The target is mediator of RNA polymerase II transcription subunit 11-like, from Comatulida.

Target sequence: MDDSYERLQKLVSIEKDIAGIVHHAGQAVLELSKDKPIATNAENESKHFLKMLKDVENKLTEQIAYLGQVASGQPHEGSSYLLQKDALMAHHRLRYTTTKLNELQKTCAS

Starting binder sequence: SPAIEALLERLERVEDEVSELRDQLEEAAEAYADDDDDDDDRAARRIALRMIRGLDRLSDNISRLRRLLR

This is the structural model for those sequences.
Amino acid sequence: MDDSYERLQKLVSIEKDIAGIVHHAGQAVLELSKDKPIATNAENESKHFLKMLKDVENKLTEQIAYLGQVASGQPHEGSSYLLQKDALMAHHRLRYTTTKLNELQKTCAS
Amino acid sequence: SPAIEALLERLERVEDEVSELRDQLEEAAEAYADDDDDDDDRAARRIALRMIRGLDRLSDNISRLRRLLR
Repeated sequence: MDDSYERLQKLVSIEKDIAGIVHHAGQAVLELSKDKPIATNAENESKHFLKMLKDVENKLTEQIAYLGQVASGQPHEGSSYLLQKDALMAHHRLRYTTTKLNELQKTCAS
Repeated sequence: SPAIEALLERLERVEDEVSELRDQLEEAAEAYADDDDDDDDRAARRIALRMIRGLDRLSDNISRLRRLLR
């Protein structure tokens, strides 16, 4: 099995996990931005976020350590699976960007 | 490679969104610091500060990963 392909799949999976964490963090921010936040609700939301963050942080640290030691100079792209994954990621990015732009437009228009 | 470049672009976008969320949490924590007269407000501020520190670590790790992928 091609090592570049497997490593790239791990990195794409990590990016996907980070995007999910950002979404859950947004839910926690909504609670924490209320005039009267409920500590139990905020704590439950933040615990879920922090648990996911810790798991992703472990994965990130592992990849950073590996890449820093191996000093692999040339990432290799050699699989059509990456192209299919790239299309899926572009779809997620577009939906997420549209949501953020709508939020920004609402704020600016006010 | 095109695949790595696309990944780098996605990581940059996520890093920007992490920064935006961090700023929102900082604003929330500052609001609670001025009106800190009950246990729920103090707990919410503590939670926001903890999340800020986690997001800062995440942003730093994303930045390091991006540098290594270039």

Every structure and binding outcome here comes from a computed prediction, and none has been measured.

For the R13V mutant, the interface with the target is predicted to bind about as well as the starting design. Position 13 lies in the binder's first helix, where neither arginine nor valine makes a lasting contact with the target. That probably explains why the charge can go with so little effect. The starting design remains the baseline.

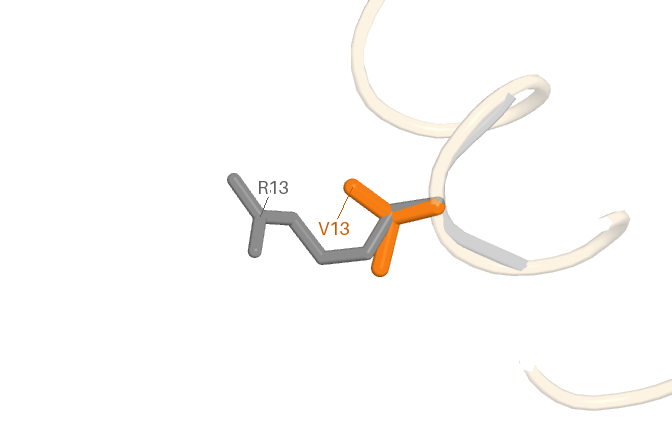
R13V, with the old binder laid onto the new pose and no target residue near enough to draw; close-ups show old side chains in gray, new ones in orange and target residues in blue. In every panel, a dashed line is a polar contact in that particular model; the text follows the consensus of the predictions, so the two can differ.

I'd call L58V a heavy loser for predicted binding. In the binder's second helix, L58 rests against target I18 and L53, and the mutant has no reliable pose from which to read new contacts. Valine is shorter and branches nearer the backbone, so it may fail to bridge those hydrophobic residues in this particular background. The baseline keeps leucine.

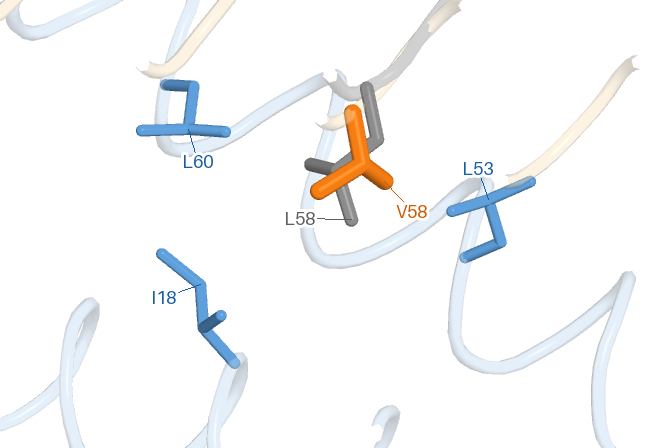
L58V beside target I18, L53 and L60.

Relative to the baseline, S1E/I4V/L21F/A48T greatly weakens the predicted association. Binder L21, in the first helix, has the most substantial role of these, lying against target V22 and A25. Binder I4 and A48 only graze target L8 and L32, respectively, and S1 is free at the terminus. The mutant cannot be placed with confidence. A phenylalanine ring might crowd the space at position 21, but no single change can be blamed, and all are dropped.

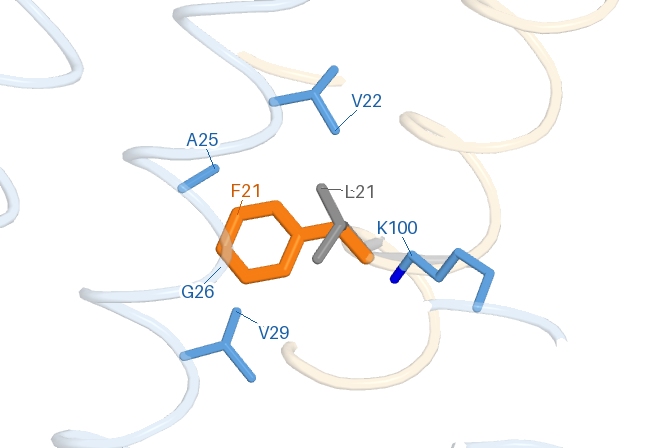
L21F, laid onto the earlier design's pose, with target V22, A25, G26, V29 and K100.

V14H in the binder, compared with the baseline, produces much tighter predicted binding. Valine at this first-helix position touches only target I18. Histidine keeps that contact, extends to target E15 and A19, and forms a hydrogen bond with E15. Its ring offers both a flat packing surface and a polar nitrogen, which seems to suit a spot where an acid sits beside hydrophobic residues. Binder L58 loses touch with target I18, evidently an affordable cost. This mutant becomes the baseline.

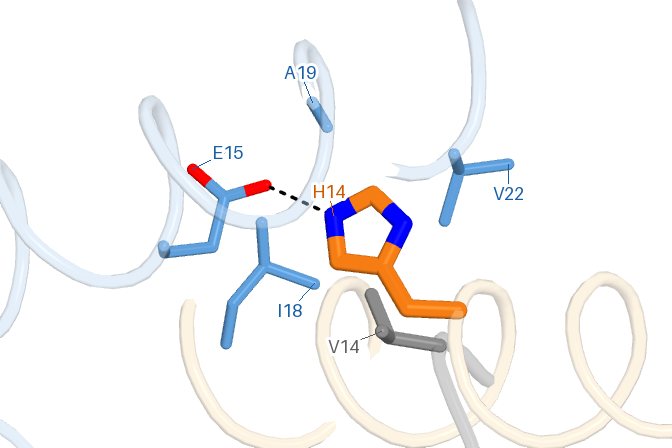
V14H among target E15, I18, A19 and V22.

It seems that A28N, placed in the baseline, is inconsequential for predicted binding. The alanine, late in the first helix, only brushes target L32. Asparagine makes a hydrogen bond to target S33, and binder Y32 gains packing against target L32. A bond at the rim of the site may do little more than replace one to water. The change is not kept.

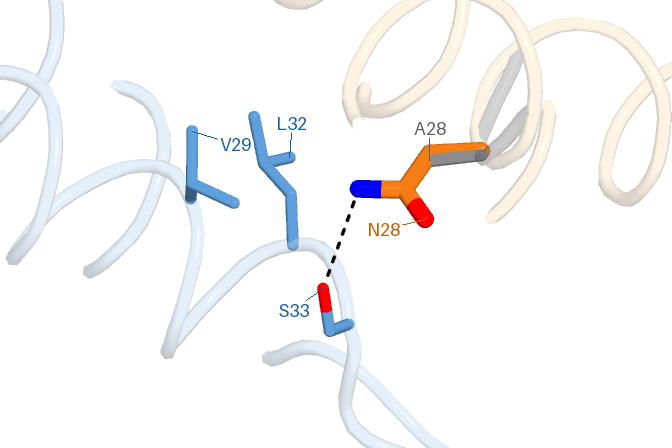
A28N near target V29, L32 and S33, with the old binder laid onto the new pose.

For the P2N mutant, computed binding is essentially unchanged. Neither proline nor asparagine holds a steady target contact at the start of the first helix, so the difference in backbone flexibility probably goes unfelt at the interface. The baseline keeps P2.

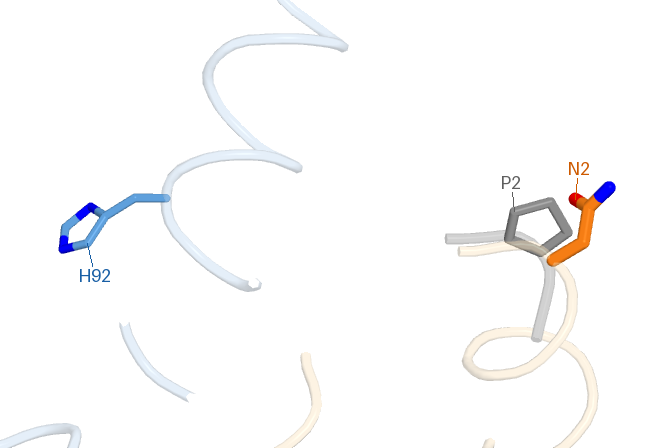
P2N with target H92.

I'd call Y32F neutral for predicted binding. Binder Y32, toward the end of the first helix, lies against target P37 and donates a hydrogen bond to the backbone of target L32. Phenylalanine cannot make that bond, but its ring packs against both residues. The hydroxyl therefore looks dispensable, perhaps because the extra packing compensates. Tyrosine stays.

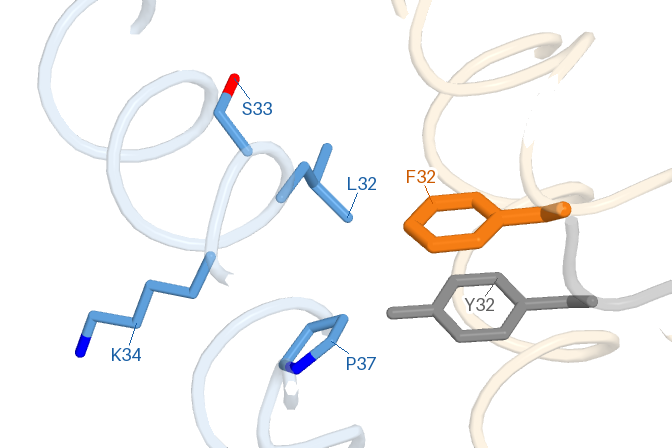
Y32F beside target L32, S33, K34 and P37.

Relative to the baseline, L55A weakens the modelled association. Binder L55, in the second helix, packs against target F49, which alanine can hardly reach. Other contacts are reshuffled: binder L7, R57 and L58 pick up target V12, L53 and I21, respectively, while binder A3, L7 and N61 let go of target L8, L11 and I64. The likeliest cause of the decline is the loss of hydrophobic cover over the aromatic ring of F49. Leucine is retained.

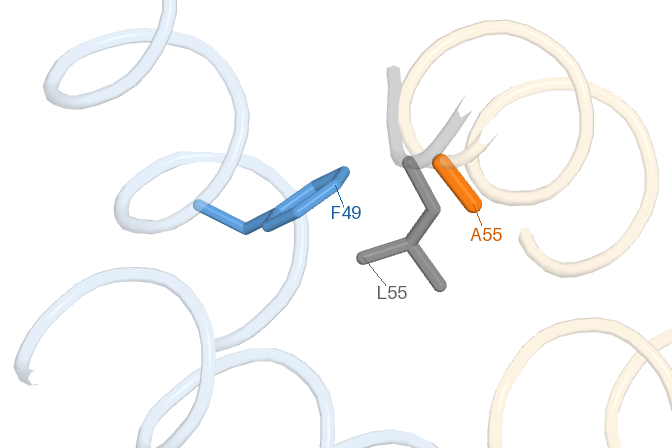
L55A with target F49, the old binder laid onto the new pose.

L65K in the binder produces much looser predicted binding than the baseline. Late in the second helix, L65 sits against target L11 and L60. Lysine still touches both and adds a hydrogen bond to target Q63, although binder N61 loses target I64. The contacts alone hardly explain so large a drop. I infer that holding a charge among leucines costs more in lost hydration than the new bond repays. The change is discarded.

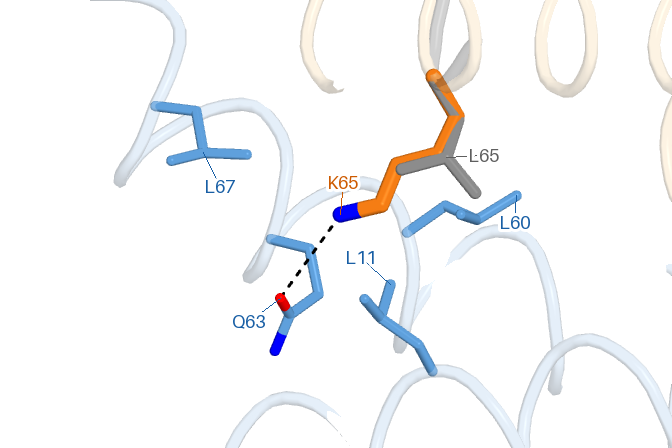
L65K among target L11, L60, Q63 and L67, with the old binder laid onto the new pose.

It seems that L11K is strongly unfavorable to predicted binding. Binder L11, in the first helix, packs against target E15, so a lysine might be expected to pair with the acid. Instead it makes no lasting contact, and the pose shifts. Binder H14 loses its packing against E15, and binder L7 and N61 lose target L11 and I64. A new salt bridge from binder R50 to target E43 does not make up for this. Leucine may be needed to seat this part of the helix, and it stays.

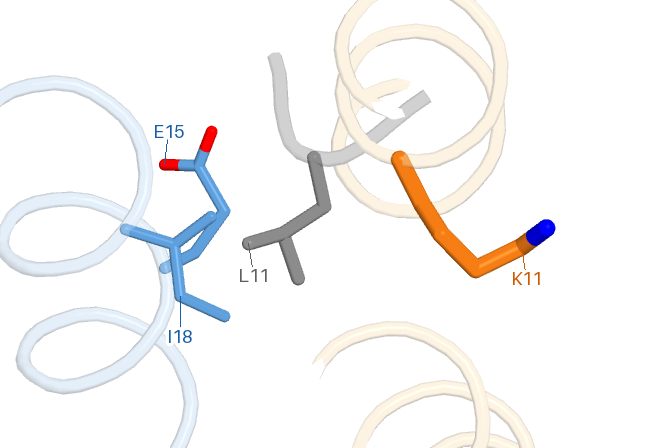
L11K beside target E15 and I18.

For the P2R mutant, the interface is predicted to bind no differently from the baseline. Arginine, like proline and asparagine, finds no steady partner on the target, which suggests that binder position 2 has little say in binding. The baseline is unchanged.

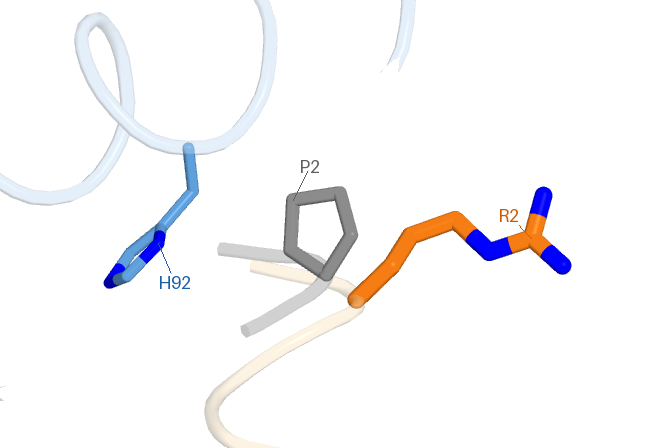
P2R with target H92.

I'd call H14K/Y32F/N61I/R64A a loser for predicted binding. Binder K14 touches target A19 and V22, giving up histidine's bond to E15 and its packing against I18. In the second helix, I61 spreads over target L53, V56, E57 and L60, where asparagine met L60 and I64. Binder A64 loses arginine's contact with target I64, and the pose shifts. Y32F behaves as it did alone, when it was neutral. Losing the histidine is a plausible cause, given its earlier benefit, but the changes at 61 and 64 cannot be cleared. None is kept.

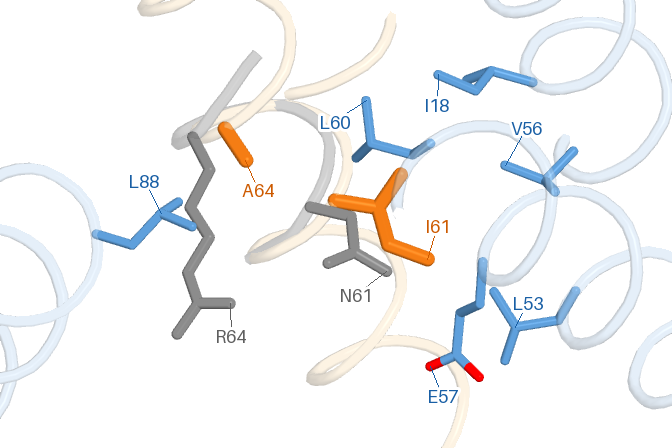
N61I and R64A with target I18, L53, V56, E57, L60 and L88, the old binder laid onto the new pose.

Relative to the baseline, L25F/A43R/L58V/R64S strengthens the predicted association. In the first helix, binder L25 touched only target V29, whereas the broader phenylalanine covers A25, A28, V29 and L32. In the second helix, R43 reaches target A39 and forms a salt bridge with E43, where alanine made no steady contact. Binder V58 meets target I21, F49 and L53, while S64 gives up target I64 and just skims L60. The pose shifts, and binder R50 gains a salt bridge to target E43 and a hydrogen bond to S46.

Wider hydrophobic cover and better charge pairing could both contribute, though no change is isolated. L58V was very damaging alone in the starting design, so its effect apparently depends on the surrounding residues and the pose. All of these changes join H14 in the new baseline.

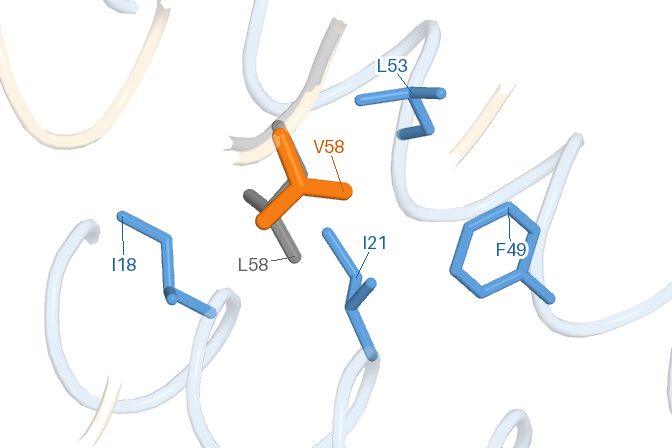
L58V among target I18, I21, F49 and L53, with the old binder laid onto the new pose.

Q24M/R53Q/G54M/V58L in the binder produces far looser predicted binding than the baseline. Binder M24 firms up a faint contact with target V29, and L58 adds target I18 to valine's partners. Binder M54 presses against target F49, L50 and L53, where glycine scarcely touched the surface. Binder Q53, R57 and D60 pick up contacts among target T97, L101 and L104, outside the main site. Meanwhile binder R50 loses target E43, S46 and L50. Added bulk in the middle of the second helix may disturb its seating, but that is an inference about the group. The baseline stands.

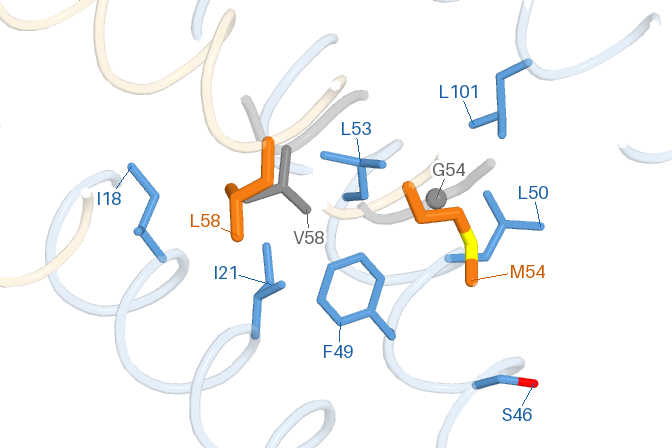
V58L and G54M with target I18, I21, S46, F49, L50, L53 and L101.

It seems that A44H makes no real difference to predicted binding. Early in the second helix, the alanine only just reaches target L32, while histidine lies against L32, P37 and A39. As with A28N, added contact near this target loop brings no clear benefit, possibly because the edge is exposed to water. Alanine stays.

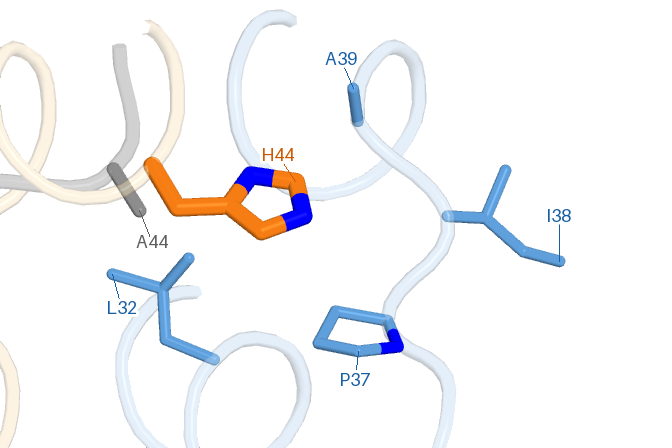
A44H beside target L32, P37, I38 and A39.

For the L11N/D56L/I62M/L65V mutant, the interface is predicted to bind worse than the baseline. Binder N11 hydrogen-bonds to target E15 through both side chain and backbone, but binder R10 loses its salt bridge to that acid. Binder M62 keeps isoleucine's contact with target I18, and position 56 stays clear of the target. Binder L65 spanned target L11, I14, E15 and L60, and valine retains only L60. Both substituted leucines were sensitive when changed alone, so either could account for the decline. The set is dropped.

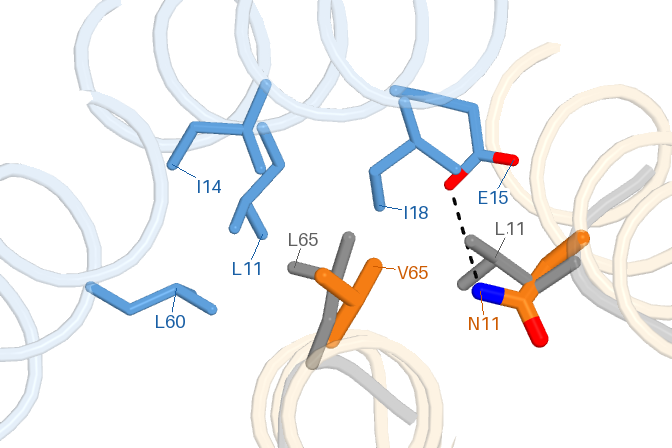
L65V and L11N with target L11, I14, E15, I18 and L60.

I'd call I4Y/F25Y/E26Q/I47M a loser for modelled binding. Binder Y4 makes fuller contact with target L8, and Y25 keeps phenylalanine's packing while adding hydrogen bonds to the backbone of target A25 and V29. Position 26 remains away from the target. Binder M47 keeps target A42 but trades E43 for L32. Nearby, binder R50 loses its bonds to target E43 and S46, and binder R43 comes off target A39. Those losses, or the cost of burying a hydroxyl, may outweigh the gains. None of the changes is carried forward.

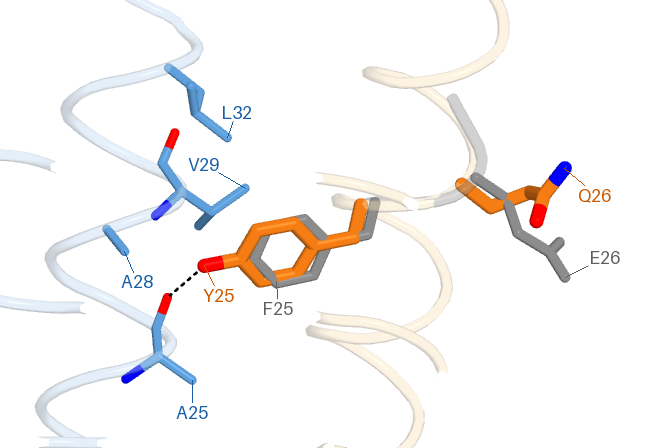
F25Y and E26Q with target A25, A28, V29 and L32, the old binder laid onto the new pose.

Relative to the baseline, H14Y/N61S/L65A/L68R sharply weakens the computed association. Binder Y14 packs against the same residues as histidine but lacks the hydrogen bond to target E15. In the second helix, S61 loosens asparagine's hold on target V56 and L60, A65 loses all of leucine's steady contacts, and R68 only grazes target I64. The binder probably gives up too much cover of the hydrophobic patch around target L60, although the share of each change is unknown. The baseline is kept.

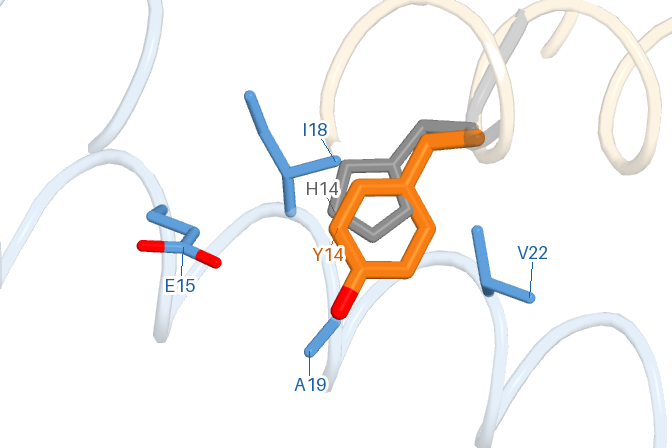
H14Y among target E15, I18, A19 and V22, with the old binder laid onto the new pose.

A3V/L55R/L68I/L69Q in the binder produces much looser predicted binding than the baseline. Binder A3 barely reaches target L8, while L55, L68 and L69 lie against target F49, I64 and L11, respectively. The mutant yields no trustworthy pose, so its contacts cannot be read. Putting arginine and glutamine against hydrophobic partners is a likely cause, and fits the earlier sensitivity of position 55. The changes are not adopted.

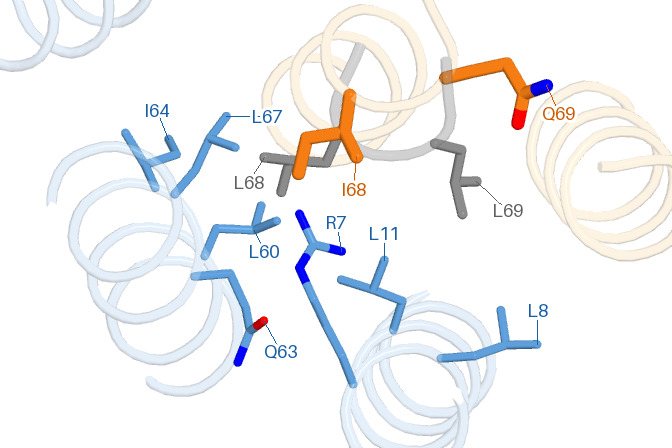
L68I and L69Q, laid onto the earlier design's pose, with target R7, L8, L11, L60, Q63, I64 and L67.

The best design overall carries V14H/L25F/A43R/L58V/R64S. It has a confidently modelled interface and is predicted to bind far better than the starting design.

Final binder sequence: SPAIEALLERLERHEDEVSELRDQFEEAAEAYADDDDDDDDRRARRIALRMIRGLDRVSDNISSLRRLLR

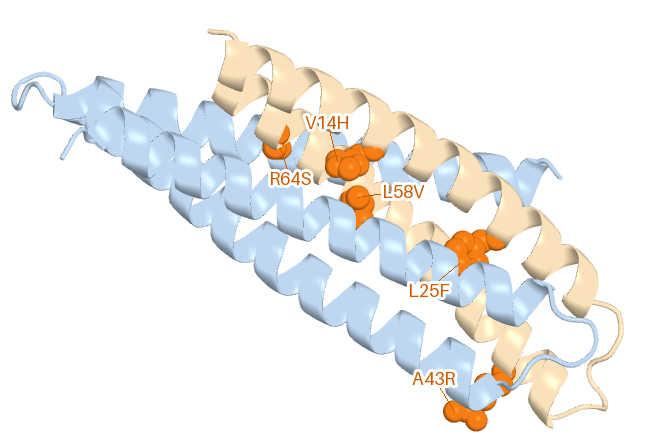
The whole final complex, with the target in pale blue, the binder in pale orange and side chains that differ from the start as orange spheres.

The predictions favor a binder that covers the hydrophobic face of the target's helices and meets the acids along its edges. The clearest single gain is histidine at binder position 14, packing against target I18 and A19 while bonding to E15. Leucines are favored at binder 11, against target E15, at 55, against target F49, and at 65, against target L11, I14 and L60. With support only as a group, the predictions also favor phenylalanine at 25 over target A25 to L32, arginine at 43 pairing with target E43 alongside binder R50, valine at 58 and serine at 64. That valine should not be assumed to transfer to another background.

The predictions argue against lysine at binder 11 or 65 and against trimming 55 to alanine. More tentatively, they disfavor a smaller residue at 65, added bulk around 54 and 58, and combinations that pull binder R50 away from target E43 and S46. Binder positions 2 and 13 tolerate the changes tried, as do 28, 32 and 44 at the rim, where extra contacts bring no predicted gain.